# Substitutions in a minibinder against a Streptomyces protein-disulfide isomerase

The site on this Streptomyces protein-disulfide isomerase posed a problem of mixed chemistry. Its largely helical surface placed leucine, isoleucine and alanine among many acidic side chains and a few arginines. A binder had to cover nonpolar groups while accommodating nearby charges, which are costly to remove from water.

Target sequence: MSESSPSSPAASASLAGSPSRPPVVLEVWCELQCSDCRHALDDLRALRERYGDRLELRLRHFPLEKHKHSFAAAQAAEEALEQGDGWPYVEAVLGRVEELDRRGEPFLVEVAGELGLDAEEFDTALIDGRHILIVDADQAEGKAIGVTGTPTYVIGGERLDGGKSQEGLRERVEEIADRLLAEQGE

Starting minibinder, 65 residues: MERRLRQLSPETRRAIREVFERFLEEGPGVYEFNGNAYELKGSPKQLERIREIVRFLEEEERKDQ

Here is the predicted structure of the unmutated complex.
Amino acid sequence: MSESSPSSPAASASLAGSPSRPPVVLEVWCELQCSDCRHALDDLRALRERYGDRLELRLRHFPLEKHKHSFAAAQAAEEALEQGDGWPYVEAVLGRVEELDRRGEPFLVEVAGELGLDAEEFDTALIDGRHILIVDADQAEGKAIGVTGTPTYVIGGERLDGGKSQEGLRERVEEIADRLLAEQGE
Amino acid sequence: MERRLRQLSPETRRAIREVFERFLEEGPGVYEFNGNAYELKGSPKQLERIREIVRFLEEEERKDQ
């Protein structure tokens, strides 16, 4: 008698499929020379792990004028997002913000190469202006909705200021995400 | 690029297309967007990529209508 429960392959295929409903979107206004954004990475990583493809973590650019390389780093992050997931790149740059401060654009291209991204295309993208207007548009929209610093989270129409206090912030995001996911199931 | 552009509002996509179309028509120079000034230089790679972006945005605008 053959075994009738080959659940592992079917479960794996089921988990690999696209979600039947759109994910909950968590927007993070962020810039890559911000130490508070660096400190938020553990929470963002935990949120991605908890929700998987039921949550879309969407980077929104909010370069700060006081940070010399913030705009170029935002363009680099857009190129990383174009080439793939993008978040490993964002994490790598934020984790080494002191090198970005010192080295500027050569560092941004080097990190792309270290991660196996197309570094030649990165170098081109930082020059050819393809991402300039997207970065500007994000910043303008952030200002219009009341973003004044980074990181700032937007989920379910609520704006949460991560630069003022980190306490309870991930839990609040989880509360809203859980509510929105439950509402989709209804 | 295409995924990111789809995430922008239709109004923002149109505004970006209009700036890039002016650049393709008028050439290198300084272009204003949201009150900021940006230099677009017009290298062959830049021109090719921006033409691709404009074509994509034109198609998205047709879908928006």

All structures and all shifts in binding came from computation, and none was measured. Each mutant was made from, and compared with, the parent sequence, meaning the best design up to that point. All substitutions were in the binder.

## Gln7Lys/Ile53Tyr

The Gln7Lys/Ile53Tyr mutant ranked far worse than the starting design. In the binder's first helix, Gln7 had rested against target Arg58, and lysine kept that contact while bringing a like charge close. In the third helix, Ile53 had leaned on target Arg130, whereas tyrosine only grazed target Glu82. Repulsion and lost packing were both plausible costs, but the pair did not separate them.

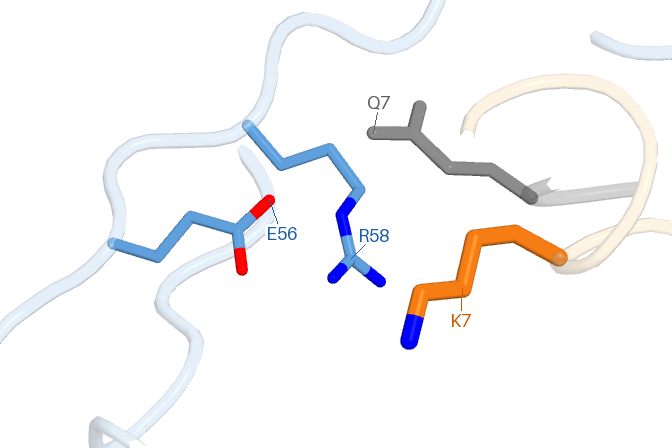
Gln7Lys is shown near target Glu56 and Arg58, with the old side chain in gray, the new one in orange and target residues in blue. Each close-up shows one of several predicted models, with close polar atoms joined by dashes; some don't hold up in repeat predictions, and the text doesn't count them.

## Tyr38Lys

Tyr38Lys was predicted to improve binding and was carried forward. From the binder's second strand, tyrosine had contacted target Phe71, Ile132 and Leu133 and hydrogen-bonded to target Asp136. Lysine still lay against Ile132 and formed a salt bridge with Asp136, suggesting that a complementary charge was worth more here than the ring's broader coverage. Elsewhere, binder Leu8 reached target Ala137 and binder Ser9 gained hydrogen bonds to target Glu141, while binder Asn36 lost its bond to Asp136.

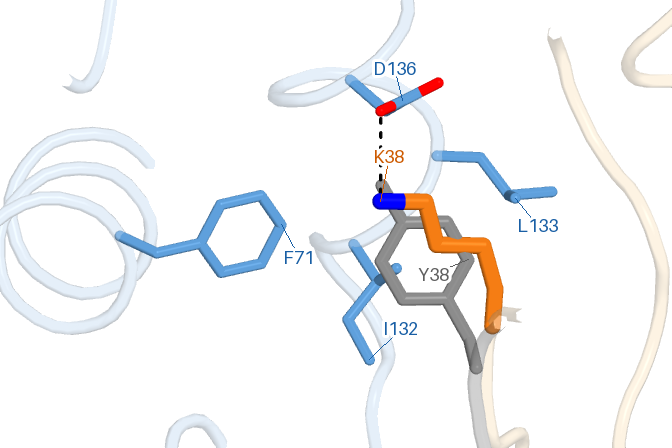
Tyr38Lys is shown with target Phe71, Ile132, Leu133 and Asp136.

## Arg3Glu

Computed binding went down with Arg3Glu. In the parent sequence, this first-helix arginine only brushed target Leu81, and glutamate found no lasting partner. So small a contact explained little, although an added negative charge may have been unfavorable near a mostly acidic surface.

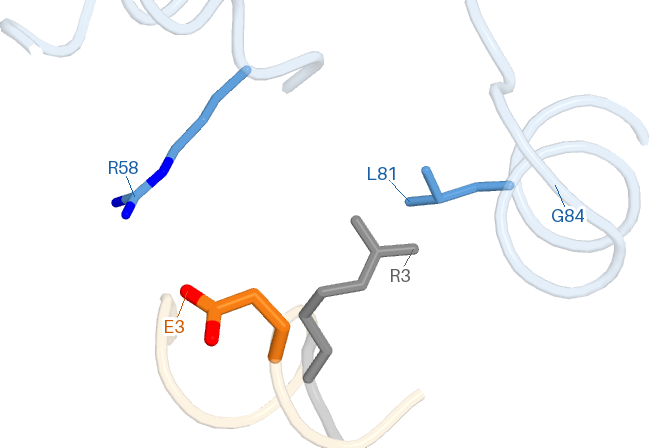
Arg3Glu is shown with target Arg58, Leu81 and Gly84.

## Met1Ile/Lys38Leu

The Met1Ile/Lys38Leu mutant ranked far worse, and it could not be placed reliably on the target. Binder Met1 had covered target Ile134 and made a backbone hydrogen bond to target Glu82, while binder Lys38 had paired with target Asp136. Leucine could offer that carboxylate neither lysine's charge nor tyrosine's hydroxyl. This was a likely cost, though Met1Ile may have contributed too.

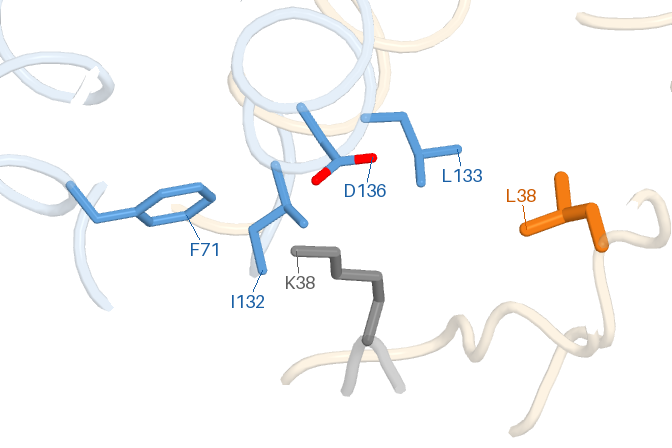
Lys38Leu, laid onto the parent's pose, is shown with target Phe71, Ile132, Leu133 and Asp136.

## Ser9Glu

Ser9Glu was predicted to impair binding severely. From the loop after the first helix, serine had hydrogen-bonded to target Glu141 through both backbone and side chain. Glutamate held no stable contact, as might be expected when a hydroxyl donor gives way to an acid facing another acid. Binder Met1 and Leu8 also lost their contacts, so the disturbance extended beyond one residue.

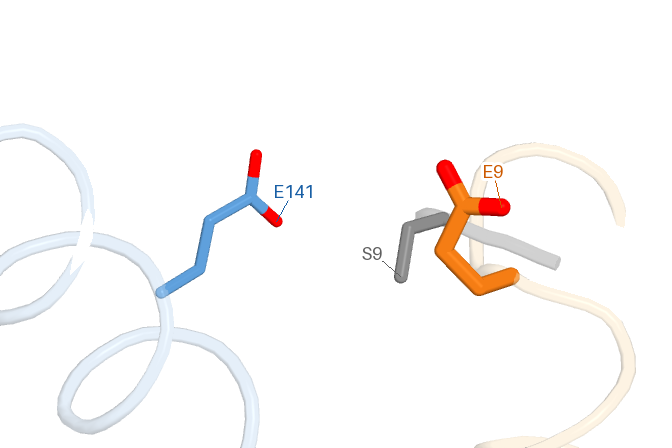
Ser9Glu is shown with target Glu141.

## Ser9Ala

With Ser9Ala, computed binding also went down sharply. Alanine kept neither bond to target Glu141, binder Thr12 lost its own bond to that residue, and binder Leu8 left target Ala137. Because alanine is small and neutral, bulk and repulsion could not explain both results at position 9. The shared loss was the serine hydroxyl, which probably helped hold this loop against the target.

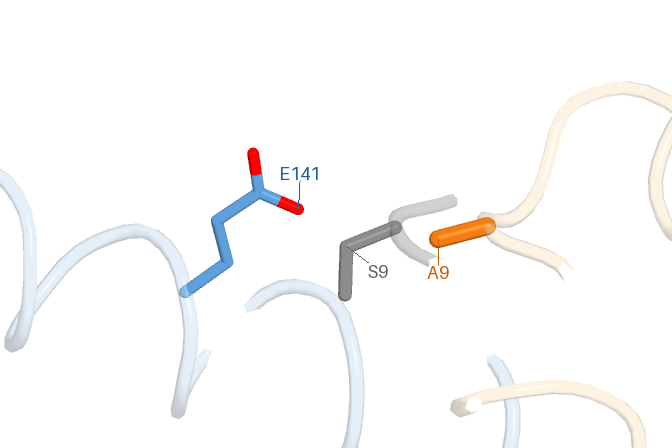
Ser9Ala is shown with target Glu141.

## Phe20Arg/Asn34Gln

The Phe20Arg/Asn34Gln mutant was predicted to bind worse. In the second helix, arginine preserved phenylalanine's contact with target Leu133 and added a hydrogen bond to the backbone of target Arg130. Binder Asn34, in a loop, had bonded to target Asp136, but the longer glutamine merely skimmed that area. Binder Arg3 gained a salt bridge to target Glu56. The new contacts apparently did not offset the lost bond, the more polar covering of Leu133, or both.

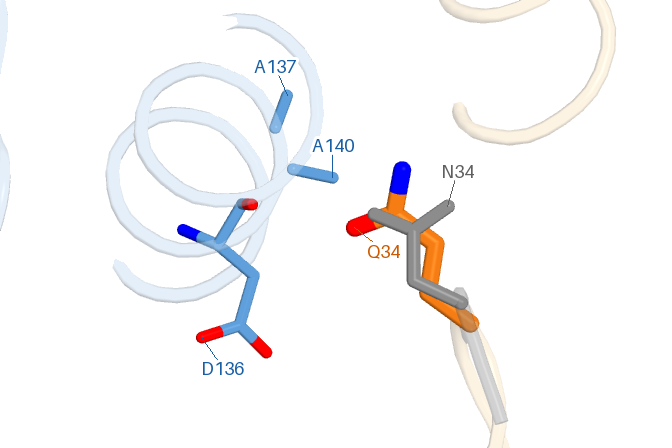
Asn34Gln is shown with target Asp136, Ala137 and Ala140.

## Thr12Ser/Phe23Val

Thr12Ser/Phe23Val ranked better, and this mutant became the parent sequence. Both positions lay in the second helix. Serine retained threonine's hydrogen bond to target Glu141 but gave up its contact with target Ala137, and neither residue at position 23 touched the target consistently.

The gains appeared elsewhere. Binder Leu40 met target Leu133, while binder Lys41 bonded to the backbone of target Ile127 and rested on target Asp128. Smaller side chains may have let the binder settle differently, but neither substitution could be credited alone.

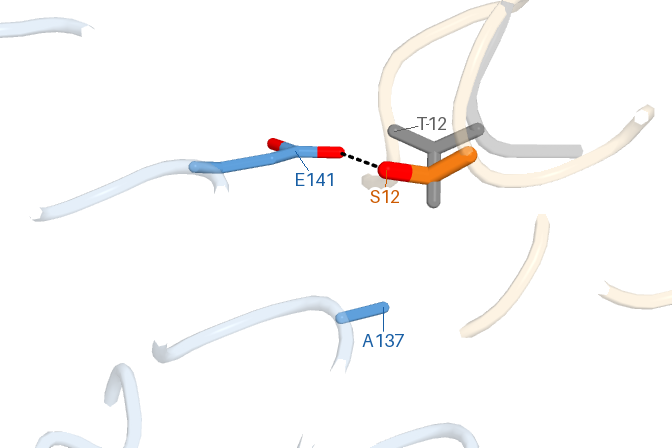
Thr12Ser is shown with target Ala137 and Glu141.

## Phe33Met

Phe33Met left computed binding about the same, so phenylalanine stayed. From the first strand, both side chains covered target Leu133, Asp136 and Ala137. Hydrogen bonds appeared from binder Asn36 to target Asp136 and from binder Gln46 to the backbone of target Asp128, without a clear benefit. The position seemed to accept a flexible nonpolar chain as readily as a ring.

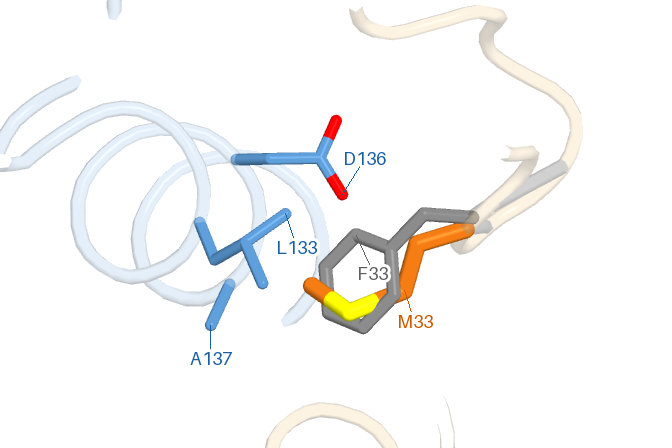
Phe33Met is shown with target Leu133, Asp136 and Ala137.

## Ile16Glu

The Ile16Glu mutant ranked worse. Isoleucine in the second helix had made a nonpolar contact with target Leu133. Glutamate still reached that leucine and bonded to the backbone of target Ala137, but it brought its charge close to target Asp136. The binder shifted, and its Ser9 lost the bonds to target Glu141. The wider reach of the new side chain appeared to come at the expense of better-matched interactions.

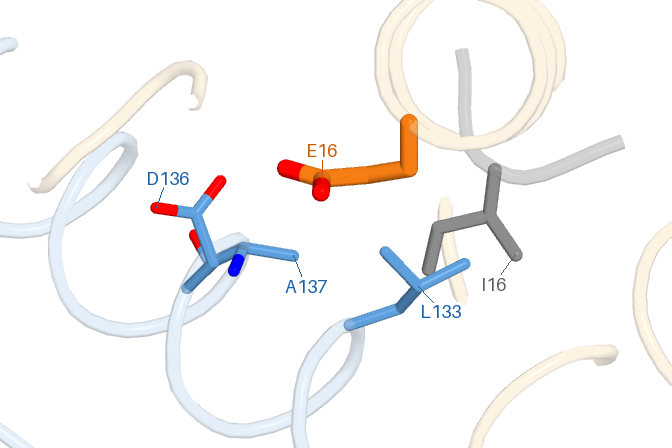
Ile16Glu is shown with target Leu133, Asp136 and Ala137.

## Arg4His/Ser43Asn

Computed binding fell steeply for Arg4His/Ser43Asn. In the first helix, Arg4 had lain against target Ile134 and formed salt bridges with target Glu78 and Asp138, despite the nearby positive charge of target Arg60. Histidine, shorter and usually neutral, replaced those bridges with hydrogen bonds. In the loop before the third helix, Ser43 had bonded to target Asp128, which asparagine hardly reached. Losing the charge pairs was a likely cause, although the loop substitution could have shared in it.

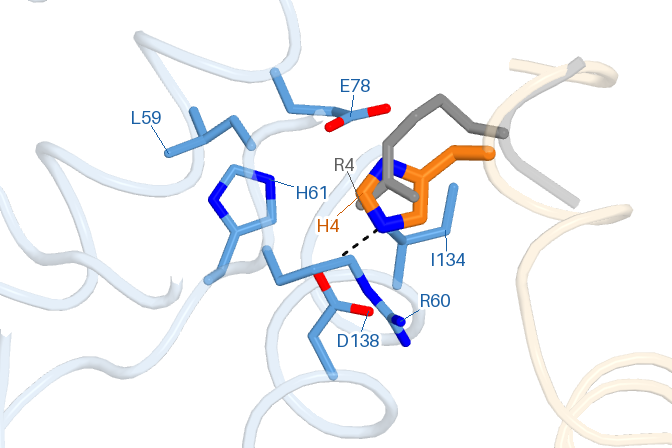
Arg4His is shown with target residues including Arg60, Glu78, Ile134 and Asp138.

## Ile16Gln

The Ile16Gln mutant was predicted to bind far worse. Isoleucine had sat against target Leu133, and with glutamine no dependable bound arrangement emerged. Since the neutral amide fared even worse than glutamate had, charge repulsion alone could not account for this position. Both outcomes fitted a need for a nonpolar side chain, but the contacts did not explain the gap between them.

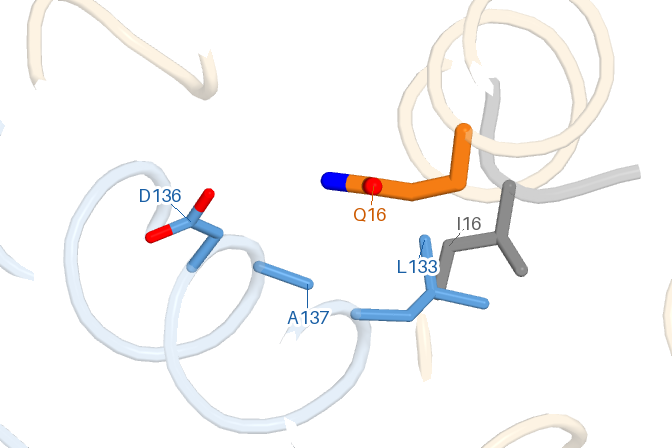
Ile16Gln is shown with target Leu133, Asp136 and Ala137.

## Lys41Val

Lys41Val was predicted to impair binding. Valine kept this loop position against target Asp128 but lost lysine's hydrogen bond to the backbone of target Ile127. Neighboring binder Leu40 also came away from target Leu133. A short, branched side chain with no donor seemed less suited to this polar patch, and a new bond between binder Gln7 and target Glu56 did not compensate.

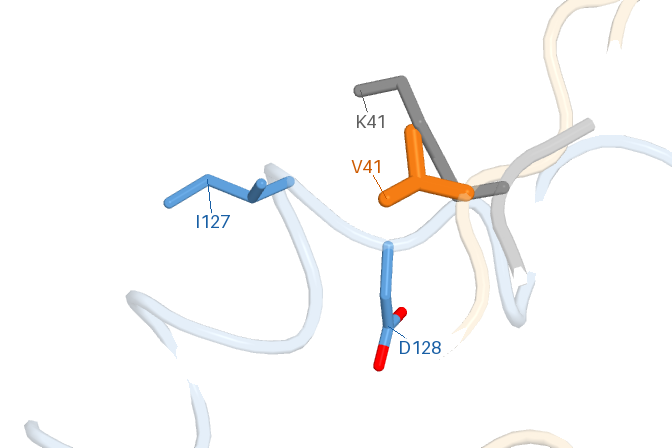
Lys41Val is shown with target Ile127 and Asp128.

## Arg4Pro

Arg4Pro ranked far worse, with no trustworthy model of the complex. Proline could not reproduce arginine's salt bridges to target Glu78 and Asp138, and its constrained backbone may also have disturbed the first helix. Together with the histidine-containing mutant, this pointed to a long, positive side chain at position 4, though neither tested charge alone.

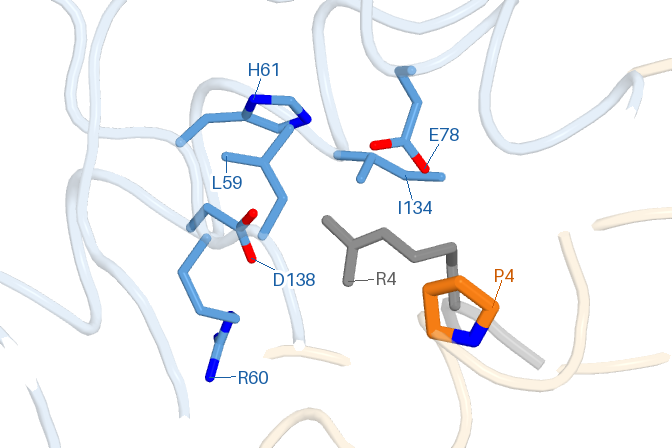
Arg4Pro, laid onto the parent's pose, is shown with target residues including Arg60, Glu78, Ile134 and Asp138.

## Leu5Phe/Arg49Lys

Leu5Phe/Arg49Lys produced a large drop in computed binding. In the first helix, phenylalanine contacted target Ile134 as leucine had. In the third, lysine kept arginine's salt bridge to target Glu82 but no longer lay against target Arg130, removing both packing and a like-charge approach. Binder Leu40 left target Leu133, and binder Lys41 traded its bond to target Ile127 for a backbone bond to target Asp128. These modest differences did not explain the size of the drop or identify the substitution responsible.

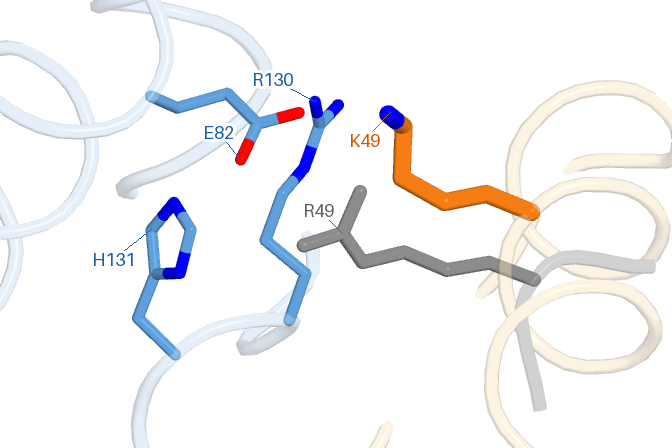
Arg49Lys is shown with target Glu82, Arg130 and His131.

## Gly42Pro

Computed binding went up with Gly42Pro, which joined the parent sequence. Glycine had made no persistent contact, and proline only grazed target Asp128, but the neighboring contacts rearranged. Binder Lys41 now rested on target Ile127 and formed a backbone-to-backbone hydrogen bond with Asp128, in place of its earlier contacts. Binder Leu40 moved from target Leu133 to target Gly129. Proline restricts backbone motion, so it may have helped by holding the loop in a suitable shape.

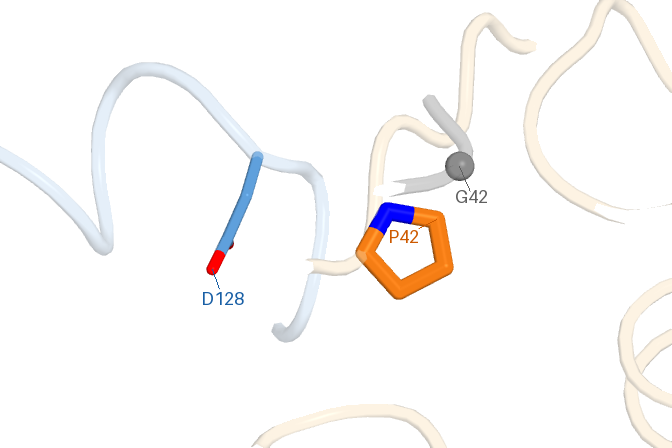
Gly42Pro is shown with target Asp128.

## Leu5Val/Phe20Lys

The Leu5Val/Phe20Lys mutant ranked worse. Binder position 5 still touched target Ile134 and position 20 still touched target Leu133, so the contacts offered no clear explanation. Valine has less nonpolar surface than leucine, and lysine put a charge where an aromatic ring had been. Either could have made the packing less favorable.

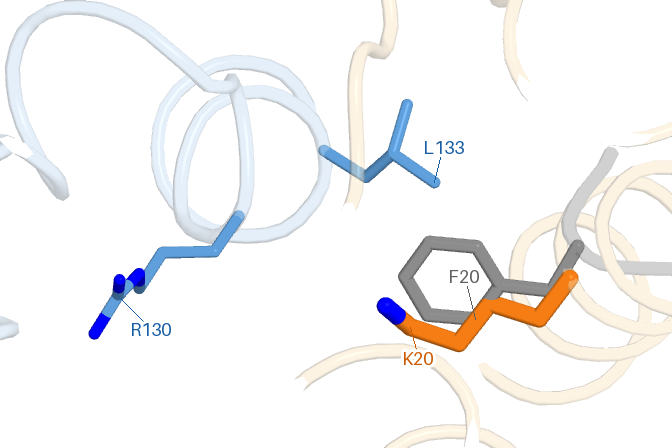
Phe20Lys is shown with target Arg130 and Leu133.

## The resulting design and what the target favored

The best design carried Thr12Ser/Phe23Val/Tyr38Lys/Gly42Pro. It ranked far better than the start, and its interface was predicted with confidence.

Final sequence: MERRLRQLSPESRRAIREVFERVLEEGPGVYEFNGNAKELKPSPKQLERIREIVRFLEEEERKDQ

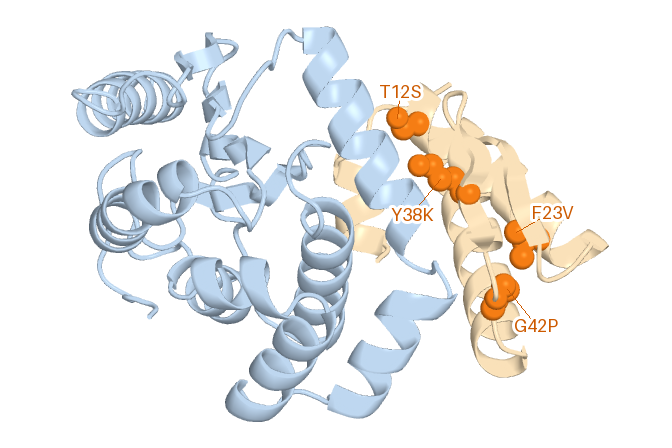
The whole final complex is shown with the target in pale blue, the binder in pale orange and the side chains that differ from the start as orange spheres.

The predictions favored nonpolar cover over the target's exposed hydrophobic residues. Binder Ile16, Val19, Phe20 and Phe33 gathered around target Leu133, while binder Met1 and Leu5 covered target Ile134. The case for a nonpolar residue was clearest at position 16, and methionine served about as well as phenylalanine at 33. The preferences for Met1, Leu5 and Phe20 rested only on paired substitutions.

Around that patch, the predictions favored positive charges and hydrogen-bond donors matched to the target's acids. Binder Arg4 paired with target Glu78 and Asp138, binder Lys38 and Asn34 with target Asp136, and binder Arg49 with target Glu82. Target Glu141 took the small hydroxyls of binder Ser9 and Ser12. Beside target Ile127 and Asp128, the preferred binder loop held lysine at 41 and proline at 42.

The changes to avoid, by these predictions, were polar residues at binder position 16, loss of the hydroxyl at 9, an acid at 3, valine at 41 and proline at 4. Paired substitutions also cautioned, less firmly, against leucine at 38 and against positive charges at 20 or at 7, which faced target Arg58.